Biochemist: The target is outer dynein arm-docking complex subunit 4-like isoform X1 from Pleuronectoidei, possibly just one domain of it: MSSDEDCEGQRFCNLLTTGTQLYLKGEDEKAVENFTAALALNPDEKNRLVCRSRCYMRMGQFEKALRDAEASLKDDKTFCEGLYQKAEALFYMGELEYALMYYHRGHKLRPQMKDFKLGILKAQKDIINCINTGKTRSLSSTAV

The starting design is a 69-residue minibinder: MSRRRRRRERRRLRRQRRAVRRALREEARALRAAGVDPEERNEELLELLDEKMKPVYDVFWALEDEEDE

Computed backbone of the complex, before any changes:
């Protein structure tokens, strides 16, 4: 008999710890499995949604990262870690102005969190770079 | 109704985004034609971006200060 199997809270904590260690080792897929199992125990646990979002970001799965970030904001629109993940996902998806709006909101809510200010600066820089290079998104798919 | 409201707001945001980028492109061309060096051009474009994005924030996040209450 194991105290981990007898306590749902202990299983949840073990999944968090293992998921975090896997994330730090670069094992993003296995980290996602651990955070997904943790979310099965506590489906609206917003910090695990942010953790899984970070894994998806590193895997280049920005739409899934965005989905988890949005879910983390479902019950608390001012959850700054969720706002940051949403802005990050939008930024890497190329939605620079939307990313800028979410970085700005997070910065307004939590000025001490430097990540938002840095996000504002990088989104502004990328918008200006798009203007200077004349690059625009293709209007049609080239694949069939 | 709420679905129609959300769709109308998304169209407004897209138009505002396009307008912001258009204003920046026009200013960039004017600054280049005037011989402004690239670093100074970027500073001017950044100031214009901030100016143009302020109403977009107001439309989208209009009661930010009141939402904290």
């Amino acid at each position: 008999m194991s105290s981990d199997e007898d306590c749902e809270g202990q299983r949840f904590c073990n999944l968090l710890t293992t998921g975090t260690q896997l994330y730090l080792k670069g094992e993003d897929e296995k980290a996602v499995e651990n955070f997904t199992a943790a979310l099965a125990l506590n489906p609206d646990e917003k910090n695990r949604l942010v953790c899984r979002s970070r894994c998806y970001m590193r895997m280049g799965q920005f739409e899934k990262a965005l989905r988890d970030a949005e879910a983390s904001l479902k019950d608390d629109k001012t959850f700054c870690e969720g706002l940051y993940q949403k802005a990050e996902a939008l930024f890497y998806m190329g939605e620079l102005e939307y990313a800028l709006m979410y970085y700005h909101r997070g910065h307004k809510l939590r000025p001490q969190m430097k990540d938002f200010k840095l996000g504002i600066l990088k989104a502004q820089k990328d918008i200006i770079n798009c203007i200077n290079t004349g690059k625009t998104r293709s209007l049609s798919s080239t694949a069939v | 109704m709420s679905r129609r409201r959300r769709r109308r707001e998304r169209r407004r945001l897209r138009r505002q985004r396009r307008a912001v980028r258009r204003a920046l492109r026009e200013e960039a061309r004017a600054l280049r034609a005037a011989g402004v060096d690239p670093e100074e051009r970027n500073e001017e474009l950044l100031e214009l971006l901030d100016e143009k994005m302020k109403p977009v924030y107001d439309v989208f996040w209009a009661l930010e200060d009141e939402e904290d209450e």

Where do they meet?

Structural biologist: Two binder helices lie against a largely helical site. The first reaches the target's Glu95, Glu97, Tyr98 and Ile131. The second runs from target Asn132, Ile128, Ile127 and Gln124 across to Leu100, Met101, Tyr102, His104 and Arg105. These structures and all the binding effects are model predictions, so experiments might show something different.

Biochemist: In the first round, which direction does binding move with methionine in place of the binder's Arg25?

Structural biologist: Downward, by prediction. Either side chain rests on target Ile131 from the first helix. Elsewhere, binder Asn42 leaves target Ile128 while other contacts form, so there is no clear explanation. The starting sequence remains our working design.

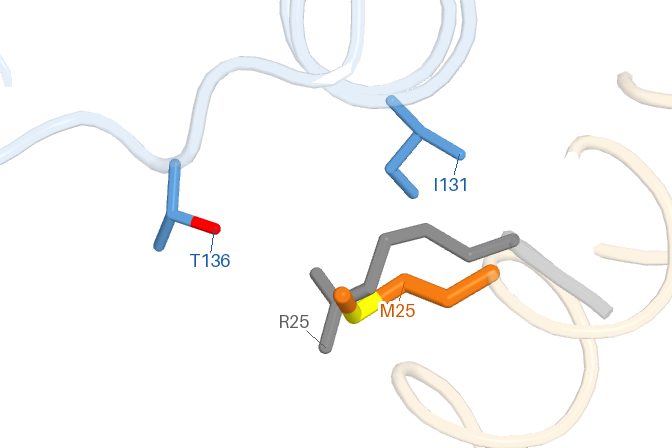
Methionine in place of Arg25 near target Ile131 and Thr136, with the old side chain gray, the new one orange and target residues blue. Each close-up shows one of several predicted models, with close polar atoms joined by dashes; the description keeps to bonds found in a majority of the models.

Biochemist: What is the expected affinity change with phenylalanine in place of Leu13?

Structural biologist: An increase. Leucine, on the first helix, touches only target Tyr98, whereas phenylalanine also reaches Glu97 and Met101. The broad ring probably covers more of this partly nonpolar patch. Phe13 joins the working design.

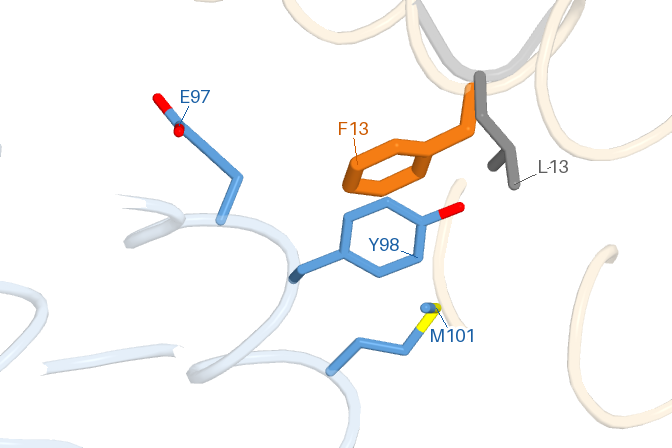
Phenylalanine in place of Leu13, with target Glu97, Tyr98 and Met101.

Biochemist: Does phenylalanine in place of Leu45 favour or disfavour binding?

Structural biologist: It disfavours predicted binding. This second-helix position keeps target Ile128 and adds Asn132, whose backbone also gains a hydrogen bond from binder Arg32. Added contacts don't explain a loss, though the ring may fit awkwardly. Leu45 stays.

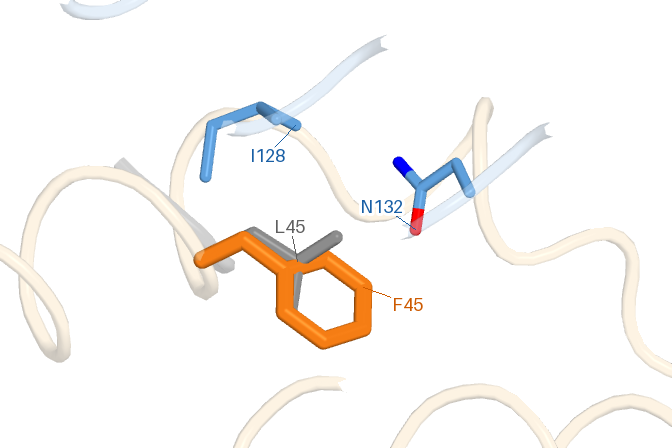
Phenylalanine in place of Leu45, with target Ile128 and Asn132.

Biochemist: Does alanine in place of Glu44 retain, exceed or fall short of the working design's binding?

Structural biologist: It retains it in the model. Neither residue has a lasting contact with the target from this spot on the second helix, which probably explains why the charge is dispensable. The swap isn't kept.

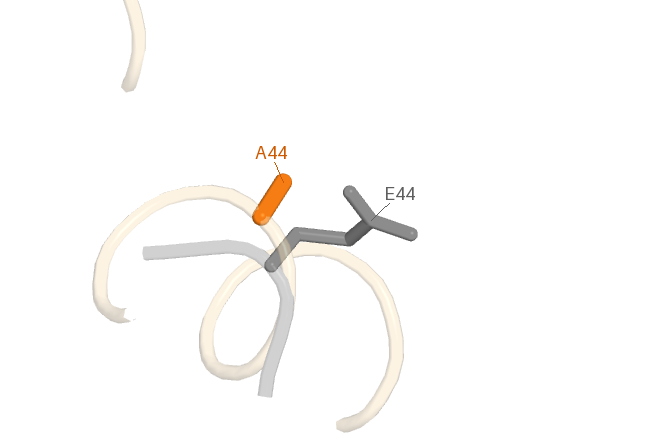
Alanine in place of Glu44, with no target residue near enough to draw.

Biochemist: Would you expect proline in place of Arg25 to destabilise the complex?

Structural biologist: Yes, it is predicted to. Proline only grazes target Ile131, where arginine sits snugly, and binder Phe13 loses target Glu97, although Arg17 and Arg21 gain contacts there. Lacking a backbone amide hydrogen, proline may disturb the first helix. Arg25 stays.

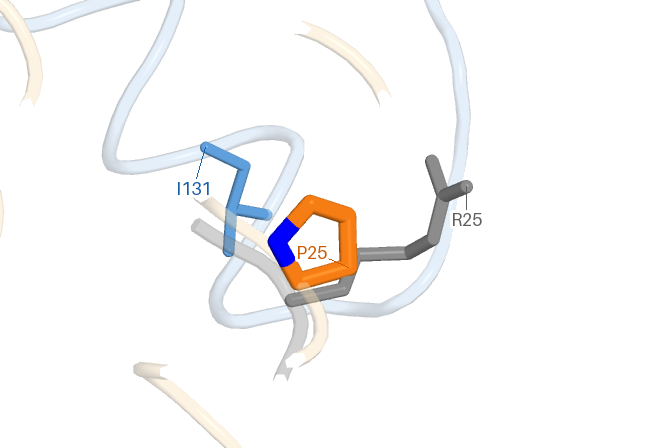
Proline in place of Arg25, with target Ile131.

Biochemist: Which way does binding move with methionine in place of Phe60?

Structural biologist: Nowhere; the prediction stays flat. Both nonpolar side chains meet target Met101 from the second helix. Binder Glu64 gains a hydrogen bond to target Tyr102, among other additions, while Phe13 loses target Met101, so the changes may cancel. Phe60 stays.

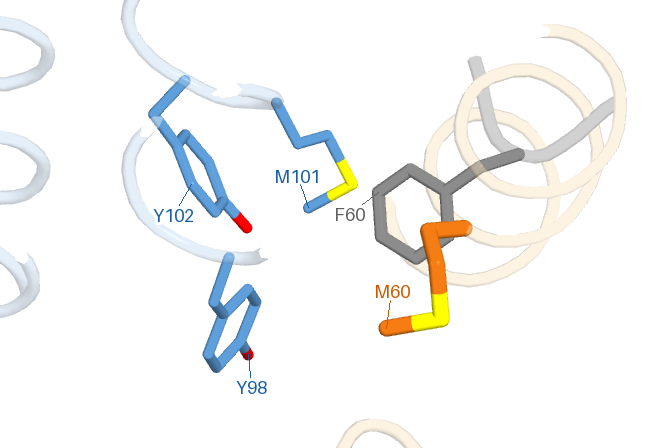
Methionine in place of Phe60, with target Tyr98, Met101 and Tyr102.

Biochemist: What affinity change is expected with glutamine in place of Trp61?

Structural biologist: A decrease. Tryptophan, late in the second helix, spreads over target Met101, Tyr102 and Arg105, while glutamine merely brushes Arg105. A smaller, polar side chain seems unable to cover that surface, so Trp61 remains.

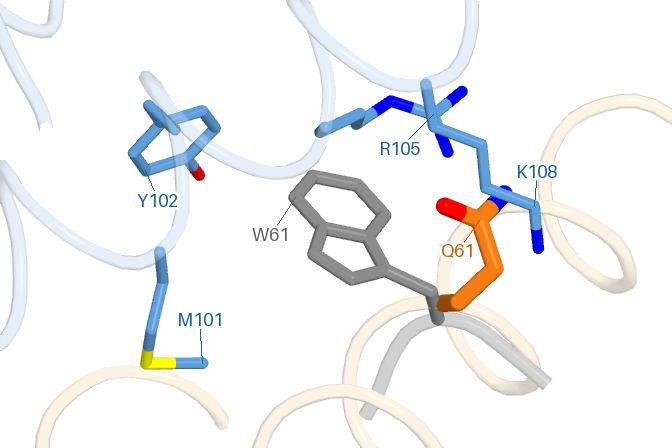
Glutamine in place of Trp61, with target Met101, Tyr102, Arg105 and Lys108.

Biochemist: Is binding favoured or disfavoured by lysine in place of Met53?

Structural biologist: Strongly disfavoured, the model says. Both lie against target Glu97 from the middle of the second helix, but lysine forms no salt bridge with it, and binder Phe13 loses its contact there. The likely cost is a partly buried charge left uncompensated. Met53 stays.

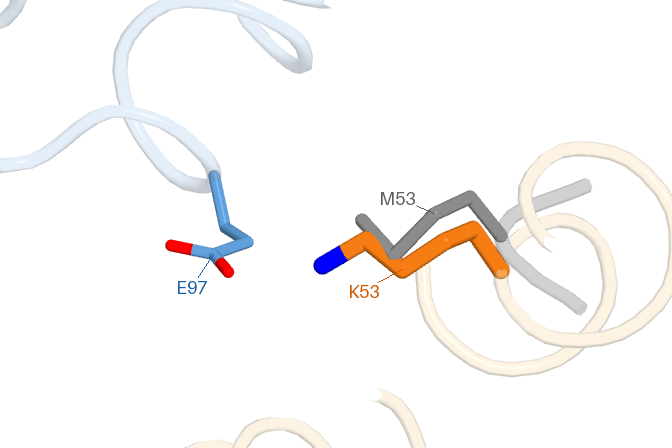
Lysine in place of Met53, with target Glu97.

Biochemist: With isoleucine in place of Leu46, does binding match, exceed or fall short of the working design's?

Structural biologist: It is predicted to exceed it. This second-helix residue keeps target Gln124 and adds Ile128, while binder Arg21 picks up target Ile131. Branching nearer the backbone may fit the same nonpolar bulk more closely to the surface. Ile46 is carried forward alongside Phe13.

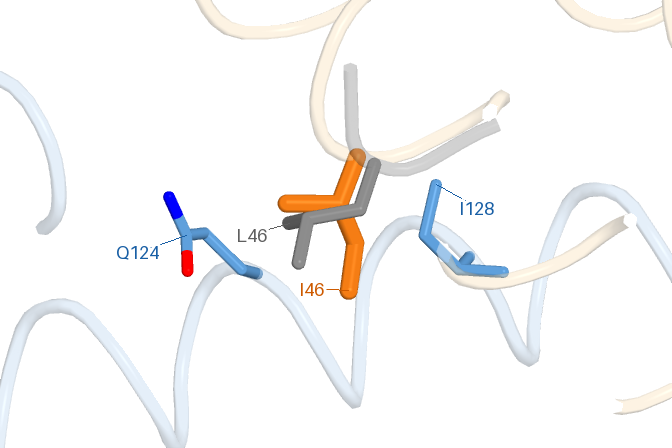
Isoleucine in place of Leu46, with target Gln124 and Ile128.

Biochemist: Would threonine in place of Asp50 destabilise the complex?

Structural biologist: No, computed stability is about the same. Threonine preserves the hydrogen bond from the second helix to target Gln124, although binder Ile46 slips off that residue. A neutral hydroxyl apparently serves as well as a carboxylate. The working design keeps Asp50.

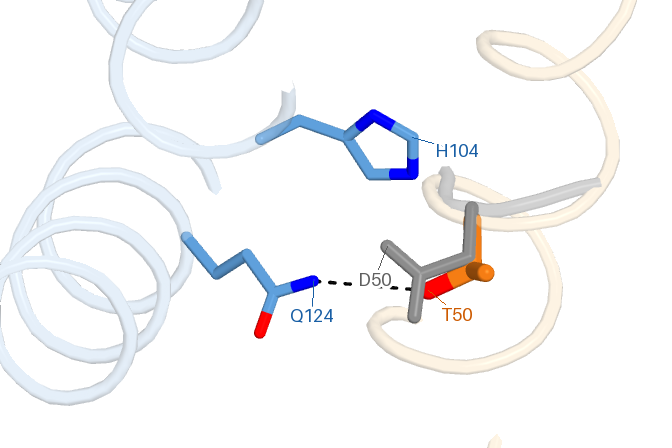
Threonine in place of Asp50, with target His104 and Gln124.

Biochemist: In which direction does phenylalanine in place of Tyr57 move binding?

Structural biologist: Upward, in the prediction. Both rings sit against target Leu100, Met101 and His104 from the second helix, so the contacts don't show why. Perhaps tyrosine's hydroxyl gives up water there without finding a partner. Phe57 enters the working design.

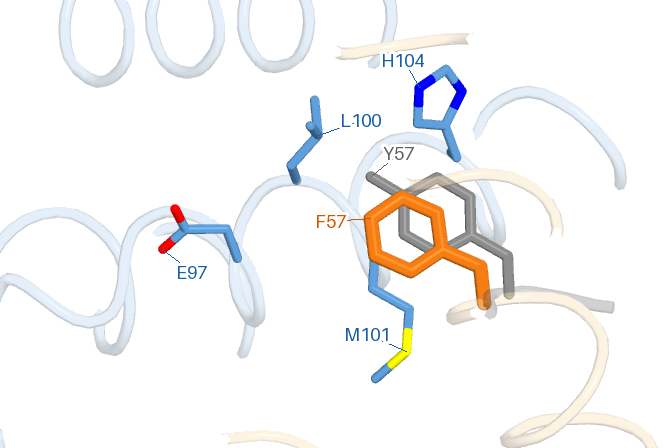
Phenylalanine in place of Tyr57, with target Glu97, Leu100, Met101 and His104.

Biochemist: What is the expected affinity change for leucine in place of Trp61?

Structural biologist: None to speak of. Leucine still covers target Met101, Tyr102 and Arg105, and binder Glu64 gains a salt bridge to target Lys86 and a hydrogen bond to Tyr102. Set beside the glutamine round, this suggests that nonpolar coverage matters more than the ring itself. Trp61 stays.

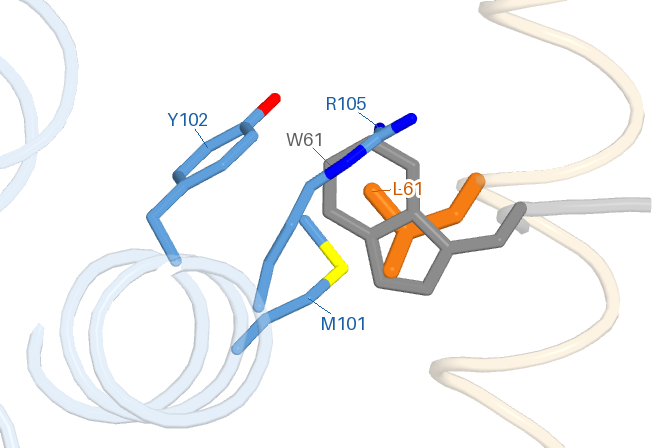
Leucine in place of Trp61, with target Met101, Tyr102 and Arg105.

Biochemist: Does tyrosine in place of Phe60 favour or disfavour binding?

Structural biologist: Neither, as modelled. The ring stays on target Met101, and its hydroxyl adds a hydrogen bond to Tyr102. That bond may only repay the ones lost to water. The swap is left out.

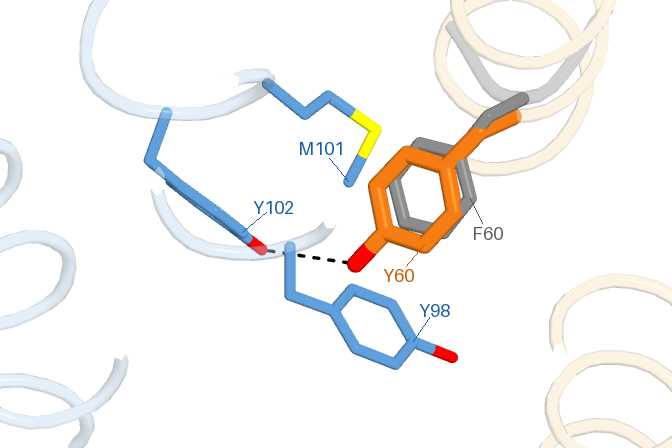
Tyrosine in place of Phe60, with target Tyr98, Met101 and Tyr102.

Biochemist: Does glutamine in place of Lys54 retain the working design's binding, exceed it or fall short?

Structural biologist: It retains it, by prediction. Neither side chain steadily engages the target, so this second-helix charge seems to matter little. Lys54 remains.

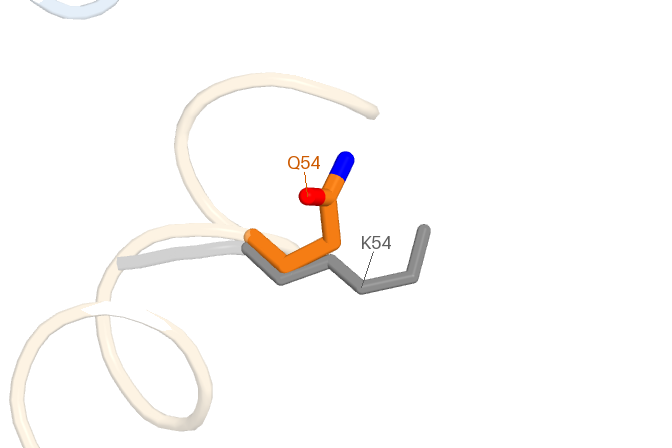
Glutamine in place of Lys54, with no target residue close enough to show.

Biochemist: Would you expect asparagine in place of Ala28 to destabilise the complex?

Structural biologist: No, modelled stability holds level. Alanine, on the first helix, hardly reaches target Ile131; asparagine settles against it and hydrogen-bonds to Asn132. Stripping water from the amide may offset those gains. Ala28 stays.

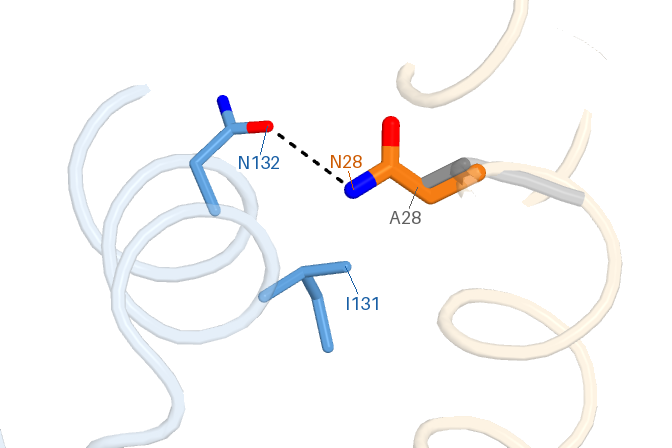
Asparagine in place of Ala28, with target Ile131 and Asn132.

Biochemist: Where does binding go with histidine in place of Leu49?

Structural biologist: Nowhere; it is predicted to stay flat. Leucine touches target Gln124 and Ile127 from the second helix. Histidine keeps Ile127 but trades Gln124 for packing and a hydrogen bond with Glu97, plausibly an even exchange because its polar ring finds a partner. Leu49 remains.

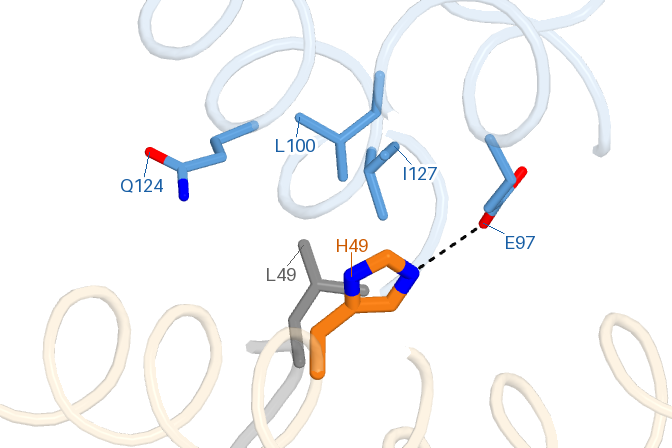
Histidine in place of Leu49, with target Glu97, Leu100, Gln124 and Ile127.

Biochemist: What affinity change do you expect with histidine in place of Leu24?

Structural biologist: A large predicted decrease. This first-helix position still meets target Ile131, but binder Asn42 and Ile46 both lose target Ile128. A polar ring probably suits this nonpolar patch poorly and may unsettle the neighbouring helix. Leu24 stays.

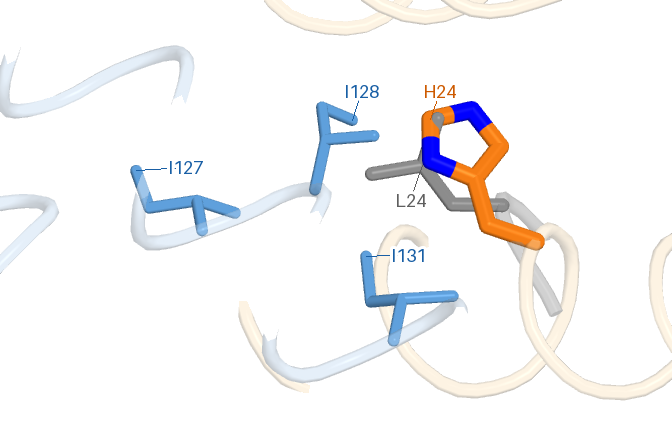
Histidine in place of Leu24, with target Ile127, Ile128 and Ile131.

Biochemist: Is phenylalanine in place of Arg25 favourable or unfavourable for binding?

Structural biologist: Neither, in the model, though the ring has only a glancing contact with target Ile131. Methionine keeps arginine's fuller contact yet fares worse, so neither that contact nor charge alone explains this position. Arg25 is kept.

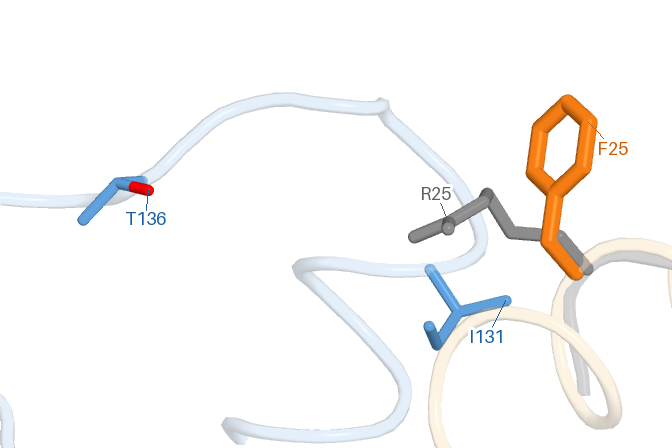
Phenylalanine in place of Arg25, with target Ile131 and Thr136.

Biochemist: Which design comes out best overall?

Structural biologist: The one carrying Phe13, Ile46 and Phe57. It is predicted to bind far better than the start, with a confidently modelled interface: MSRRRRRRERRRFRRQRRAVRRALREEARALRAAGVDPEERNEELIELLDEKMKPVFDVFWALEDEEDE

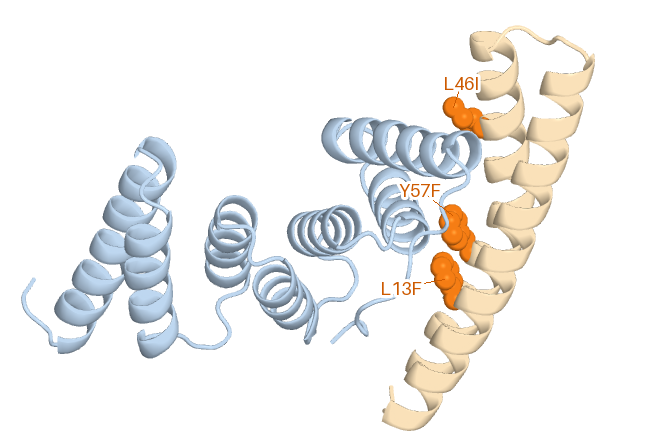
The whole final complex, with the target pale blue, the binder pale orange and the side chains that differ from the start as orange spheres.

Biochemist: So what does this target want from a binder?

Structural biologist: The predictions favour well-fitted nonpolar side chains over two patches. Around target Met101, that means phenylalanine at binder positions 13 and 57, tryptophan or leucine at 61, and a ring or methionine at 60. Around target Ile128 and Ile131, it means leucine at 24 and 45 and isoleucine at 46. Between them, methionine at 53 is much preferred to lysine.

Polar contacts accompany these patches. Binder Arg17 and Arg21 pair with target Glu97, Asp65 with target Arg105, and Asp68 with target Lys77, while Asn42 hydrogen-bonds to target Asn132, though no round tests these directly. Aspartate or threonine at 50 can bond to target Gln124.

The predictions argue most strongly against lysine at 53 and histidine at 24, and also against glutamine at 61, phenylalanine at 45, and methionine or proline at 25. Extra hydrogen bonds from 28, 49 or 60 bring no clear benefit; the modelled gains come from refining nonpolar packing at positions already on the interface.